Interviewer: A glutamate sits among lysines and hydrophobic residues on a helix of our target, bacterial small ribosomal subunit protein uS8. What does a nanobody need to fit there?

The target sequence is: MRMLDPIADMLTRIRNAQAAGHTRVSIPASKFKAKIAEILVREGFVEGAETETEGVKKNLVLSLKYNKVSPTKRLPAIQEITRVSTEGCRIYVKGHQVKKVKNGYGIAILSTSQGVMTGGEAYSKGLGGEYVCKVW

The starting nanobody, numbered sequentially along its chain, is: ELQLVESGGGLVQAGGSLTVSCAASGDIFDLSSVGWSRQAPGKERELVAEITLLGRIKYADTVKGRFTISRDNAKNTLYLQMNSLKPEDTAMYYCAAGQGVFRGKYYRHWGQGTQVTVSG

In silico complex, binder last:
């Protein structure tokens, strides 16, 4: 049975790995997921991303990021990561309609005609697209 | 298995131009950043040019303005157009893929290299 929402699966795997305190999470690779991961790395939400091959299988492996907030406490760099557009309800926005996420502490990730980018990048280019997820 | 095969190297006079290319098997160019590195004899390998998966391009300062990296996704091929070549550009040129955004210089997959020699 094929997975209904591979992006929702990616985000769930990230959340579960963080809740378990893991340093890495492995996700079935795809072009779209790799582009999302590159944004997460660039924006400081994960430490890194790489593709690993096991035979014919390709996995996207994210190195999760945790920040110390006190001498005895650390928290995941990702506080929330939420699927916005879903297989059952696609959400499209115009470039000027993308609001700041968490008053600017987070990001929106959009799929546009010019590629996968943050909401801020889309706004600067006047591009709309599918609202993939938001992260803070 | 992933293979990266460089071609197009050769001997060229200073001031001349040369294009090297890299053909990839499979879909690695769709899943990672790609780039060109070079290594002259007795020197450390240095990154020359890189295209990230999101399309951002970076060049080493030593080649900026003279070299152009590009790719053709339909042909699964990466190119490096080298203009205004200098003797110090003489090196083995390597195509790389597989690790683009994580801490910069790490690539998991490399080709065999193609020699570029600039005389004069």
């Amino acid at each position: 049975m094929r997975m209904l929402d591979p992006i929702a699966d990616m985000l769930t795997r990230i959340r579960n790995a963080q809740a378990a305190g893991h340093t890495r999470v492995s996700i079935p690779a795809s072009k779209f997921k790799a582009k999302i991961a590159e944004i997460l790395v660039r924006e400081g939400f994960v430490e890194g991303a790489e593709t690993e091959t096991e035979g014919v299988k390709k996995n996207l492996v994210l190195s999760l990021k945790y920040n110390k907030v006190s001498p005895t406490k650390r928290l995941p760099a990702i506080q929330e990561i939420t699927r916005v557009s879903t297989e059952g309800c696609r959400i499209y926005v115009k470039g000027h309609q993308v609001k700041k996420v968490k008053n600017g502490y987070g990001i929106a990730i959009l799929s546009t005609s010019q590629g996968v980018m943050t909401g801020g990048e889309a706004y600067s280019k006047g591009l709309g697209g599918e609202y993939v997820c938001k992260v803070w | 298995e992933l293979q990266l095969v460089e071609s197009g190297g050769g001997l060229v006079q200073a001031g001349g131009s040369l294009t090297v290319s890299c053909a990839a098997s499979g879909d690695i160019f769709d899943l990672s950043s790609v780039g060109w590195s070079r290594q002259a004899p007795g020197k450390e390998r240095e990154l020359v040019a890189e295209i990230t998966l999101l399309g951002r391009i970076k060049y080493a300062d030593t080649v900026k303005g003279r070299f152009t990296i590009s790719r053709d996704n339909a042909k699964n091929t990466l190119y490096l157009q080298m203009n205004s070549l200098k003797p110090e550009d003489t090196a083995m040129y390597y195509c790389a893929a597989g690790q683009g955004v994580f801490r910069g210089k790490y690539y998991r997959h490399w080709g065999q290299g193609t020699q570029v020699t600039v005389s004069g």

Designer: Every structure and binding effect here is computed rather than measured, however believable it seems. Each candidate is compared with the parent sequence, the best design so far.

Interviewer: Take L54R, in the binder's CDR2.

Designer: The start has no reliable placement on the target, so Leu54 has no assignable partners. Computed binding goes down. The candidate cannot be placed either, leaving no contacts to explain why.

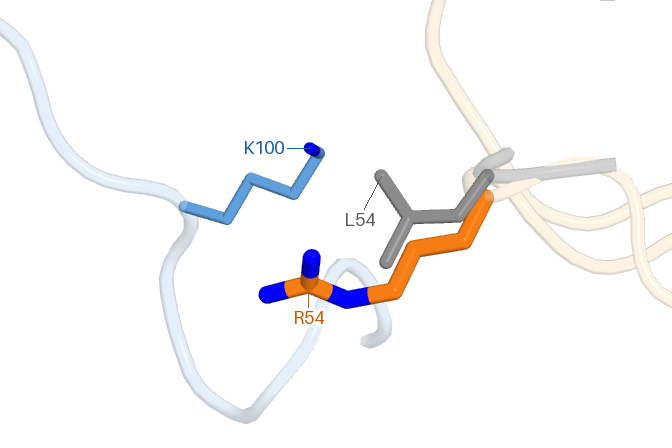
L54R near target Lys100, with the old binder overlaid on the new pose, the old side chain gray, the new orange and the target blue. Throughout, dashed lines are the polar contacts of just the one model drawn; a bond that most other predictions lack is treated as absent in the text.

Interviewer: What about Q99I, in CDR3?

Designer: Gln99 likewise has no defined contacts. The modelled interaction gets much stronger, and this becomes the parent sequence. Ile99 rests against target Glu38, the helix glutamate, and strand residues Ala49 and Glu50. A hydrophobic side chain probably anchors the loop between helix and strand.

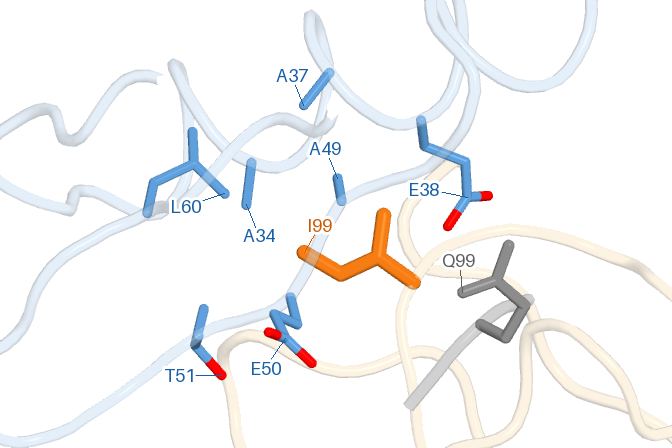
Q99I near target Glu38, Ala49 and Glu50, with the old binder overlaid on the new pose.

Interviewer: And I99L, which shifts the branch point of the side chain touching those three?

Designer: It is disfavored by the calculation. Leu99 keeps the strand contacts but loses target Glu38, although binder Thr52 gains a hydrogen bond to it. Shape seems to matter beyond hydrophobicity.

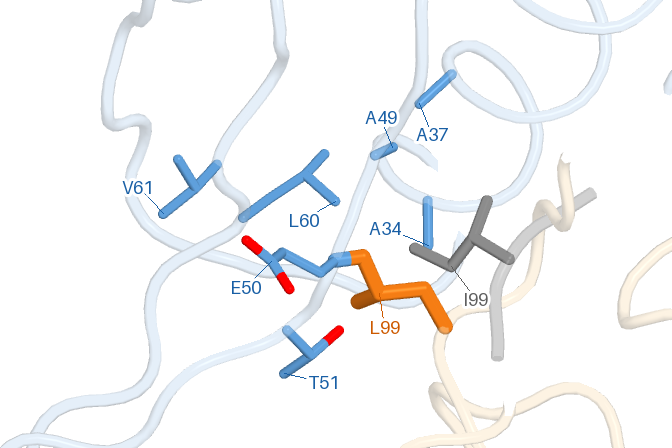
I99L beside target Ala49 and Glu50.

Interviewer: How does S32E/L53N fare?

Designer: Binder Ser32 has no regular partner, while Leu53 touches target Ala34 and makes a backbone hydrogen bond to Glu38. Computed binding falls sharply, and no dependable pose remains. Added charge near the target's glutamates or lost hydrophobic contact could be responsible.

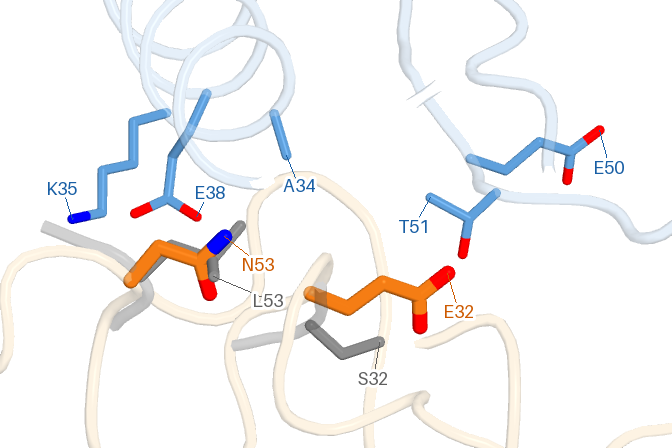
S32E/L53N overlaid on the earlier pose, near target Ala34, Glu38 and Glu50.

Interviewer: Suppose the mutations are I99L/Y106L.

Designer: Ile99 bridges the target's helix and strand, and binder Tyr106 makes no lasting contact. The modelled interaction gets weaker. Contacts shift as with I99L alone, and Leu106 finds no steady partner to compensate.

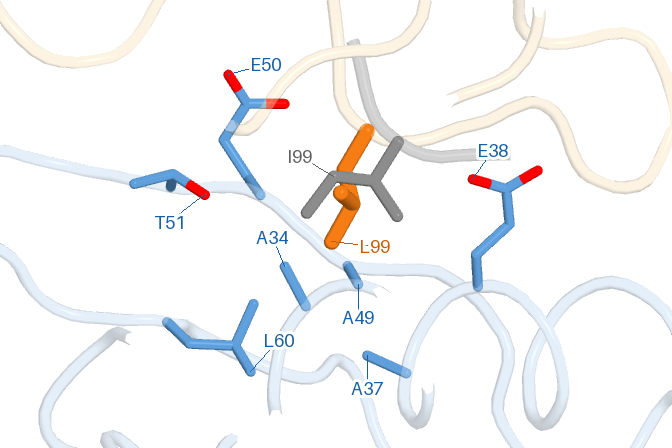
I99L among target Glu38, Ala49 and Glu50.

Interviewer: What happens with I28N/L54F?

Designer: Binder Ile28 lies against target Thr51 and Lys58, and Leu54 nestles among target Lys35, Glu38, Ile39 and Val116. The pair is predicted to be very damaging. Placement becomes uncertain, perhaps because phenylalanine crowds that niche or asparagine gives up nonpolar packing.

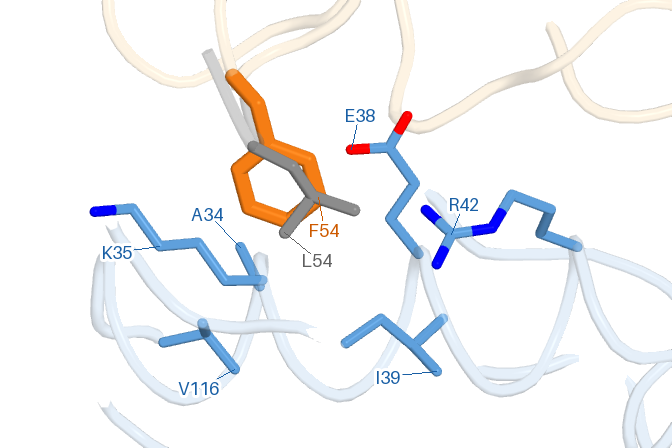
L54F among target Lys35, Glu38, Ile39 and Val116.

Interviewer: And I99Y/Y106V, replacing the binder's bridging isoleucine and that unengaged tyrosine?

Designer: The calculation strongly disfavors it, and gives no trustworthy arrangement. An aromatic ring may be too large at 99, though the two effects cannot be separated.

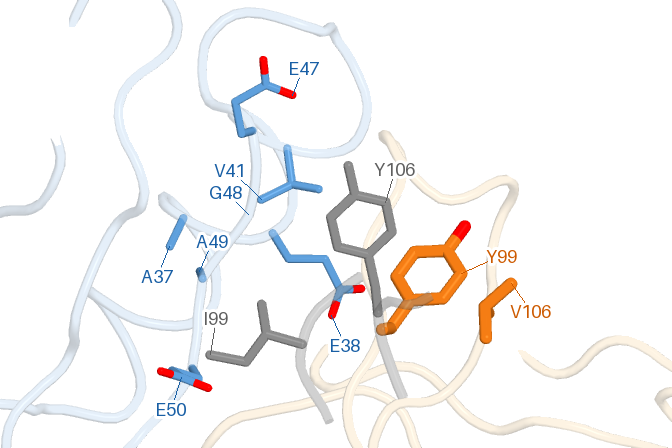
I99Y/Y106V overlaid on the earlier pose, near target Glu38, Val41 and Ala49.

Interviewer: What does I28T/I99V do?

Designer: It shortens both binder isoleucines, whose partners include target Lys58 and Glu38 respectively. Computed binding goes down. Thr28 keeps only target Thr51, while Val99 touches target Ala49, Glu50 and Leu60. Binder Thr52 again hydrogen-bonds to Glu38, apparently without making up for the packing lost there and at Lys58.

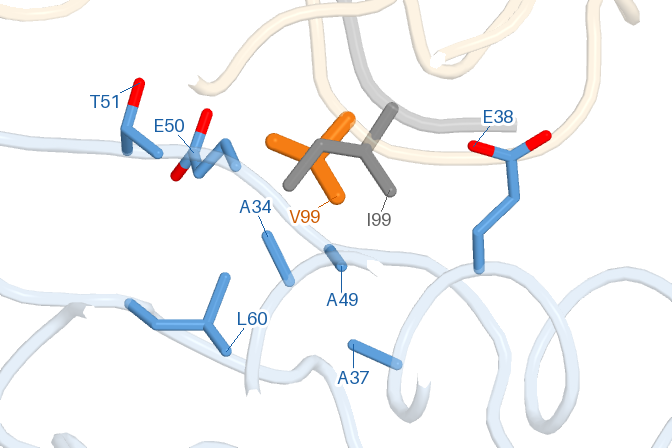
I99V near target Ala49, Glu50 and Leu60.

Interviewer: Consider S33R/V101R.

Designer: Binder Ser33 hydrogen-bonds to target Glu38, and Val101 has no consistent contact. The modelled interaction gets far weaker, with no settled pose. Arginine complements glutamate in charge, but may not fit where serine does.

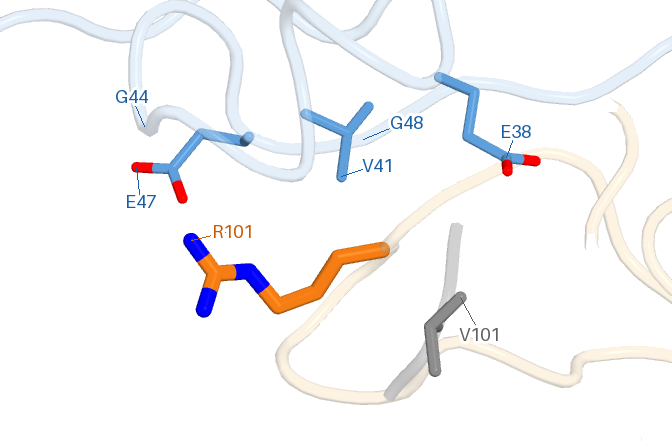
V101R overlaid on the earlier pose, near target Glu38, Val41 and Glu47.

Interviewer: How about S32Y/L54K, changing the binder's free serine and its leucine against target Ile39 and Val116?

Designer: That is predicted to be highly damaging, and the binder has no clear position. I suspect the cost of putting lysine's charge in a partly hydrophobic niche, but this candidate does not isolate it.

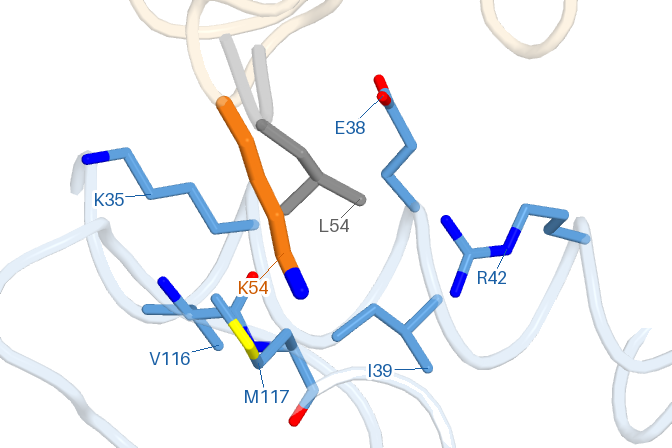
L54K overlaid on the earlier pose, near target Lys35, Ile39 and Val116.

Interviewer: And L31Y/G100N?

Designer: Binder Leu31 meets target Ser30, Lys31 and Thr51, while Gly100 only grazes Glu38. Computed binding drops. Tyr31 reaches target Ala29, Ser30, Lys31 and Lys58, and Asn100 meets target Gly48 and Ala49. Binder Asp27 trades its packing and backbone hydrogen bond with Lys58 for a salt bridge, and binder Thr52 bonds to Glu38. However, positions 28 and 31 both leave Thr51, which may outweigh those gains.

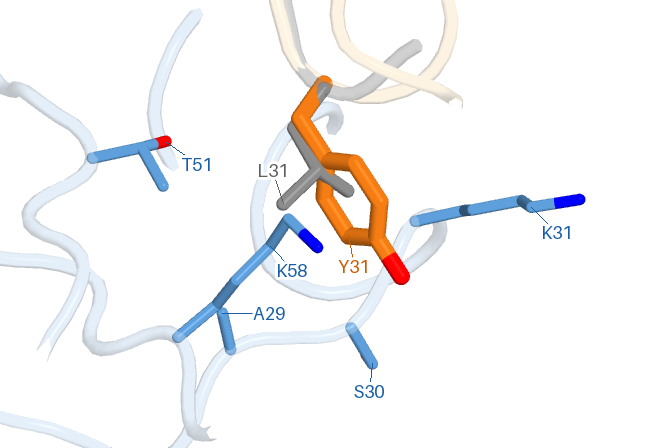
L31Y near target Ala29, Ser30, Lys31 and Lys58.

Interviewer: Where does T52R/Y106N land?

Designer: In the parent sequence, Thr52 just brushes target Glu38 and Tyr106 has no stable partner. The candidate is heavily disfavored by the calculation and cannot be placed reliably. Arginine may lack room beside the helix.

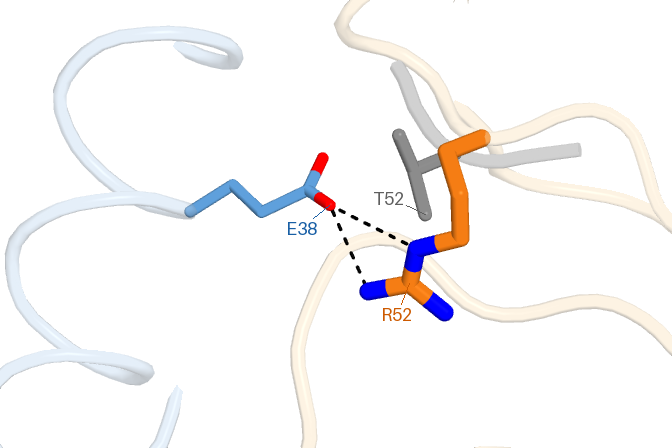
T52R beside target Glu38.

Interviewer: What of D27I/G104L?

Designer: Binder Asp27 has its packing and backbone hydrogen bond with target Lys58, while Gly104 makes no persistent contact. The pair is predicted to be advantageous and is carried forward. Ile27 keeps only the packing, and Leu104 has no steady partner, so the contacts do not explain the gain.

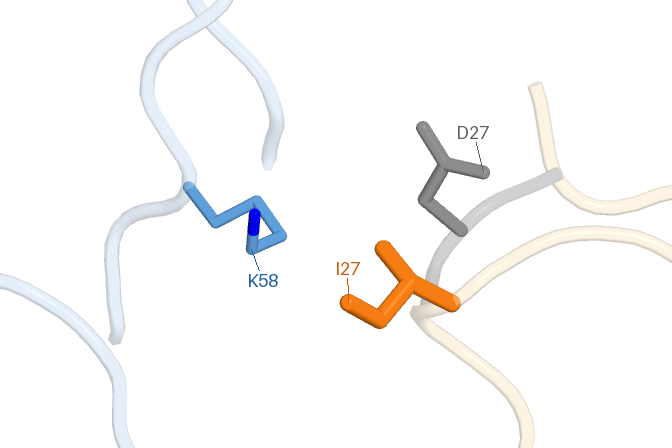
D27I beside target Lys58.

Interviewer: From there, I27D/S32Y?

Designer: Ile27 leans on target Lys58, and binder Ser32 is still unengaged. Computed binding goes up, giving a new parent sequence. Asp27 touches Lys58 and forms a salt bridge with it, while Tyr32 lies against target Thr51 and hydrogen-bonds to its backbone. Binder Asp30 gains a salt bridge to target Lys31, and Leu53 and Ile99 reach target Lys35 and Val41 respectively. Either mutation may contribute, and tyrosine's fit here points suspicion at lysine in S32Y/L54K.

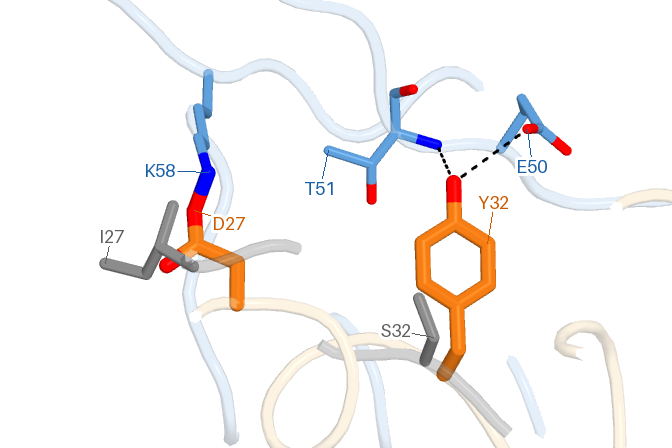
I27D/S32Y near target Glu50, Thr51 and Lys58.

Interviewer: And D27I/G100H?

Designer: Asp27 holds that salt bridge, and binder Gly100 now makes a backbone hydrogen bond to target Glu38. The modelled interaction gets much weaker, leaving no convincing pose. Since Ile27 appears in an earlier favored candidate, crowding by histidine is the likelier cause, though the lost salt bridge may matter too.

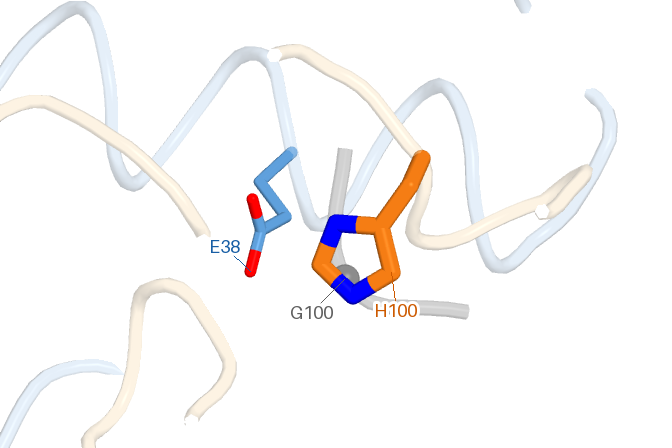
G100H overlaid on the earlier pose, beside target Glu38.

Interviewer: Which design comes out best overall?

Designer: The one carrying S32Y/Q99I/G104L, with far stronger predicted binding than the start and a confidently modelled interface.

Its sequence is: ELQLVESGGGLVQAGGSLTVSCAASGDIFDLYSVGWSRQAPGKERELVAEITLLGRIKYADTVKGRFTISRDNAKNTLYLQMNSLKPEDTAMYYCAAGIGVFRLKYYRHWGQGTQVTVSG

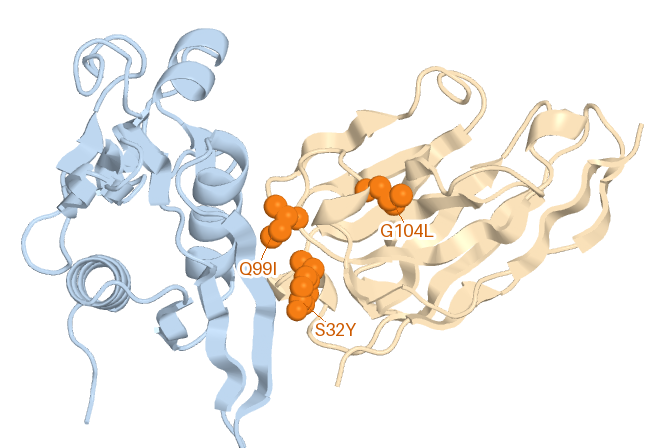
The final complex, with the target pale blue, the binder pale orange and the S32Y/Q99I/G104L side chains as orange spheres.

Interviewer: So what does this target want from a binder?

Designer: The predictions favor surrounding target Glu38 with hydrophobic packing from binder Leu54 and Ile99, a hydrogen bond from Ser33, and backbone hydrogen bonds from Leu53 and Gly100. Isoleucine at 99 has the clearest support. Around that center, binder Tyr32 and His109 hydrogen-bond to the target's strand, Val101 and Tyr106 cover its helix, and Asp27, Asp30 and Arg56 pair with target Lys58, Lys31 and Glu121 respectively.

They disfavor leucine at binder position 99 and arginine at 54. Less certainly, since the evidence comes from paired mutations, they argue against valine or tyrosine at 99, lysine or phenylalanine at 54, polar replacements at 28 and 53, and extra bulk at 33, 52 and 100, close to the target's central glutamate.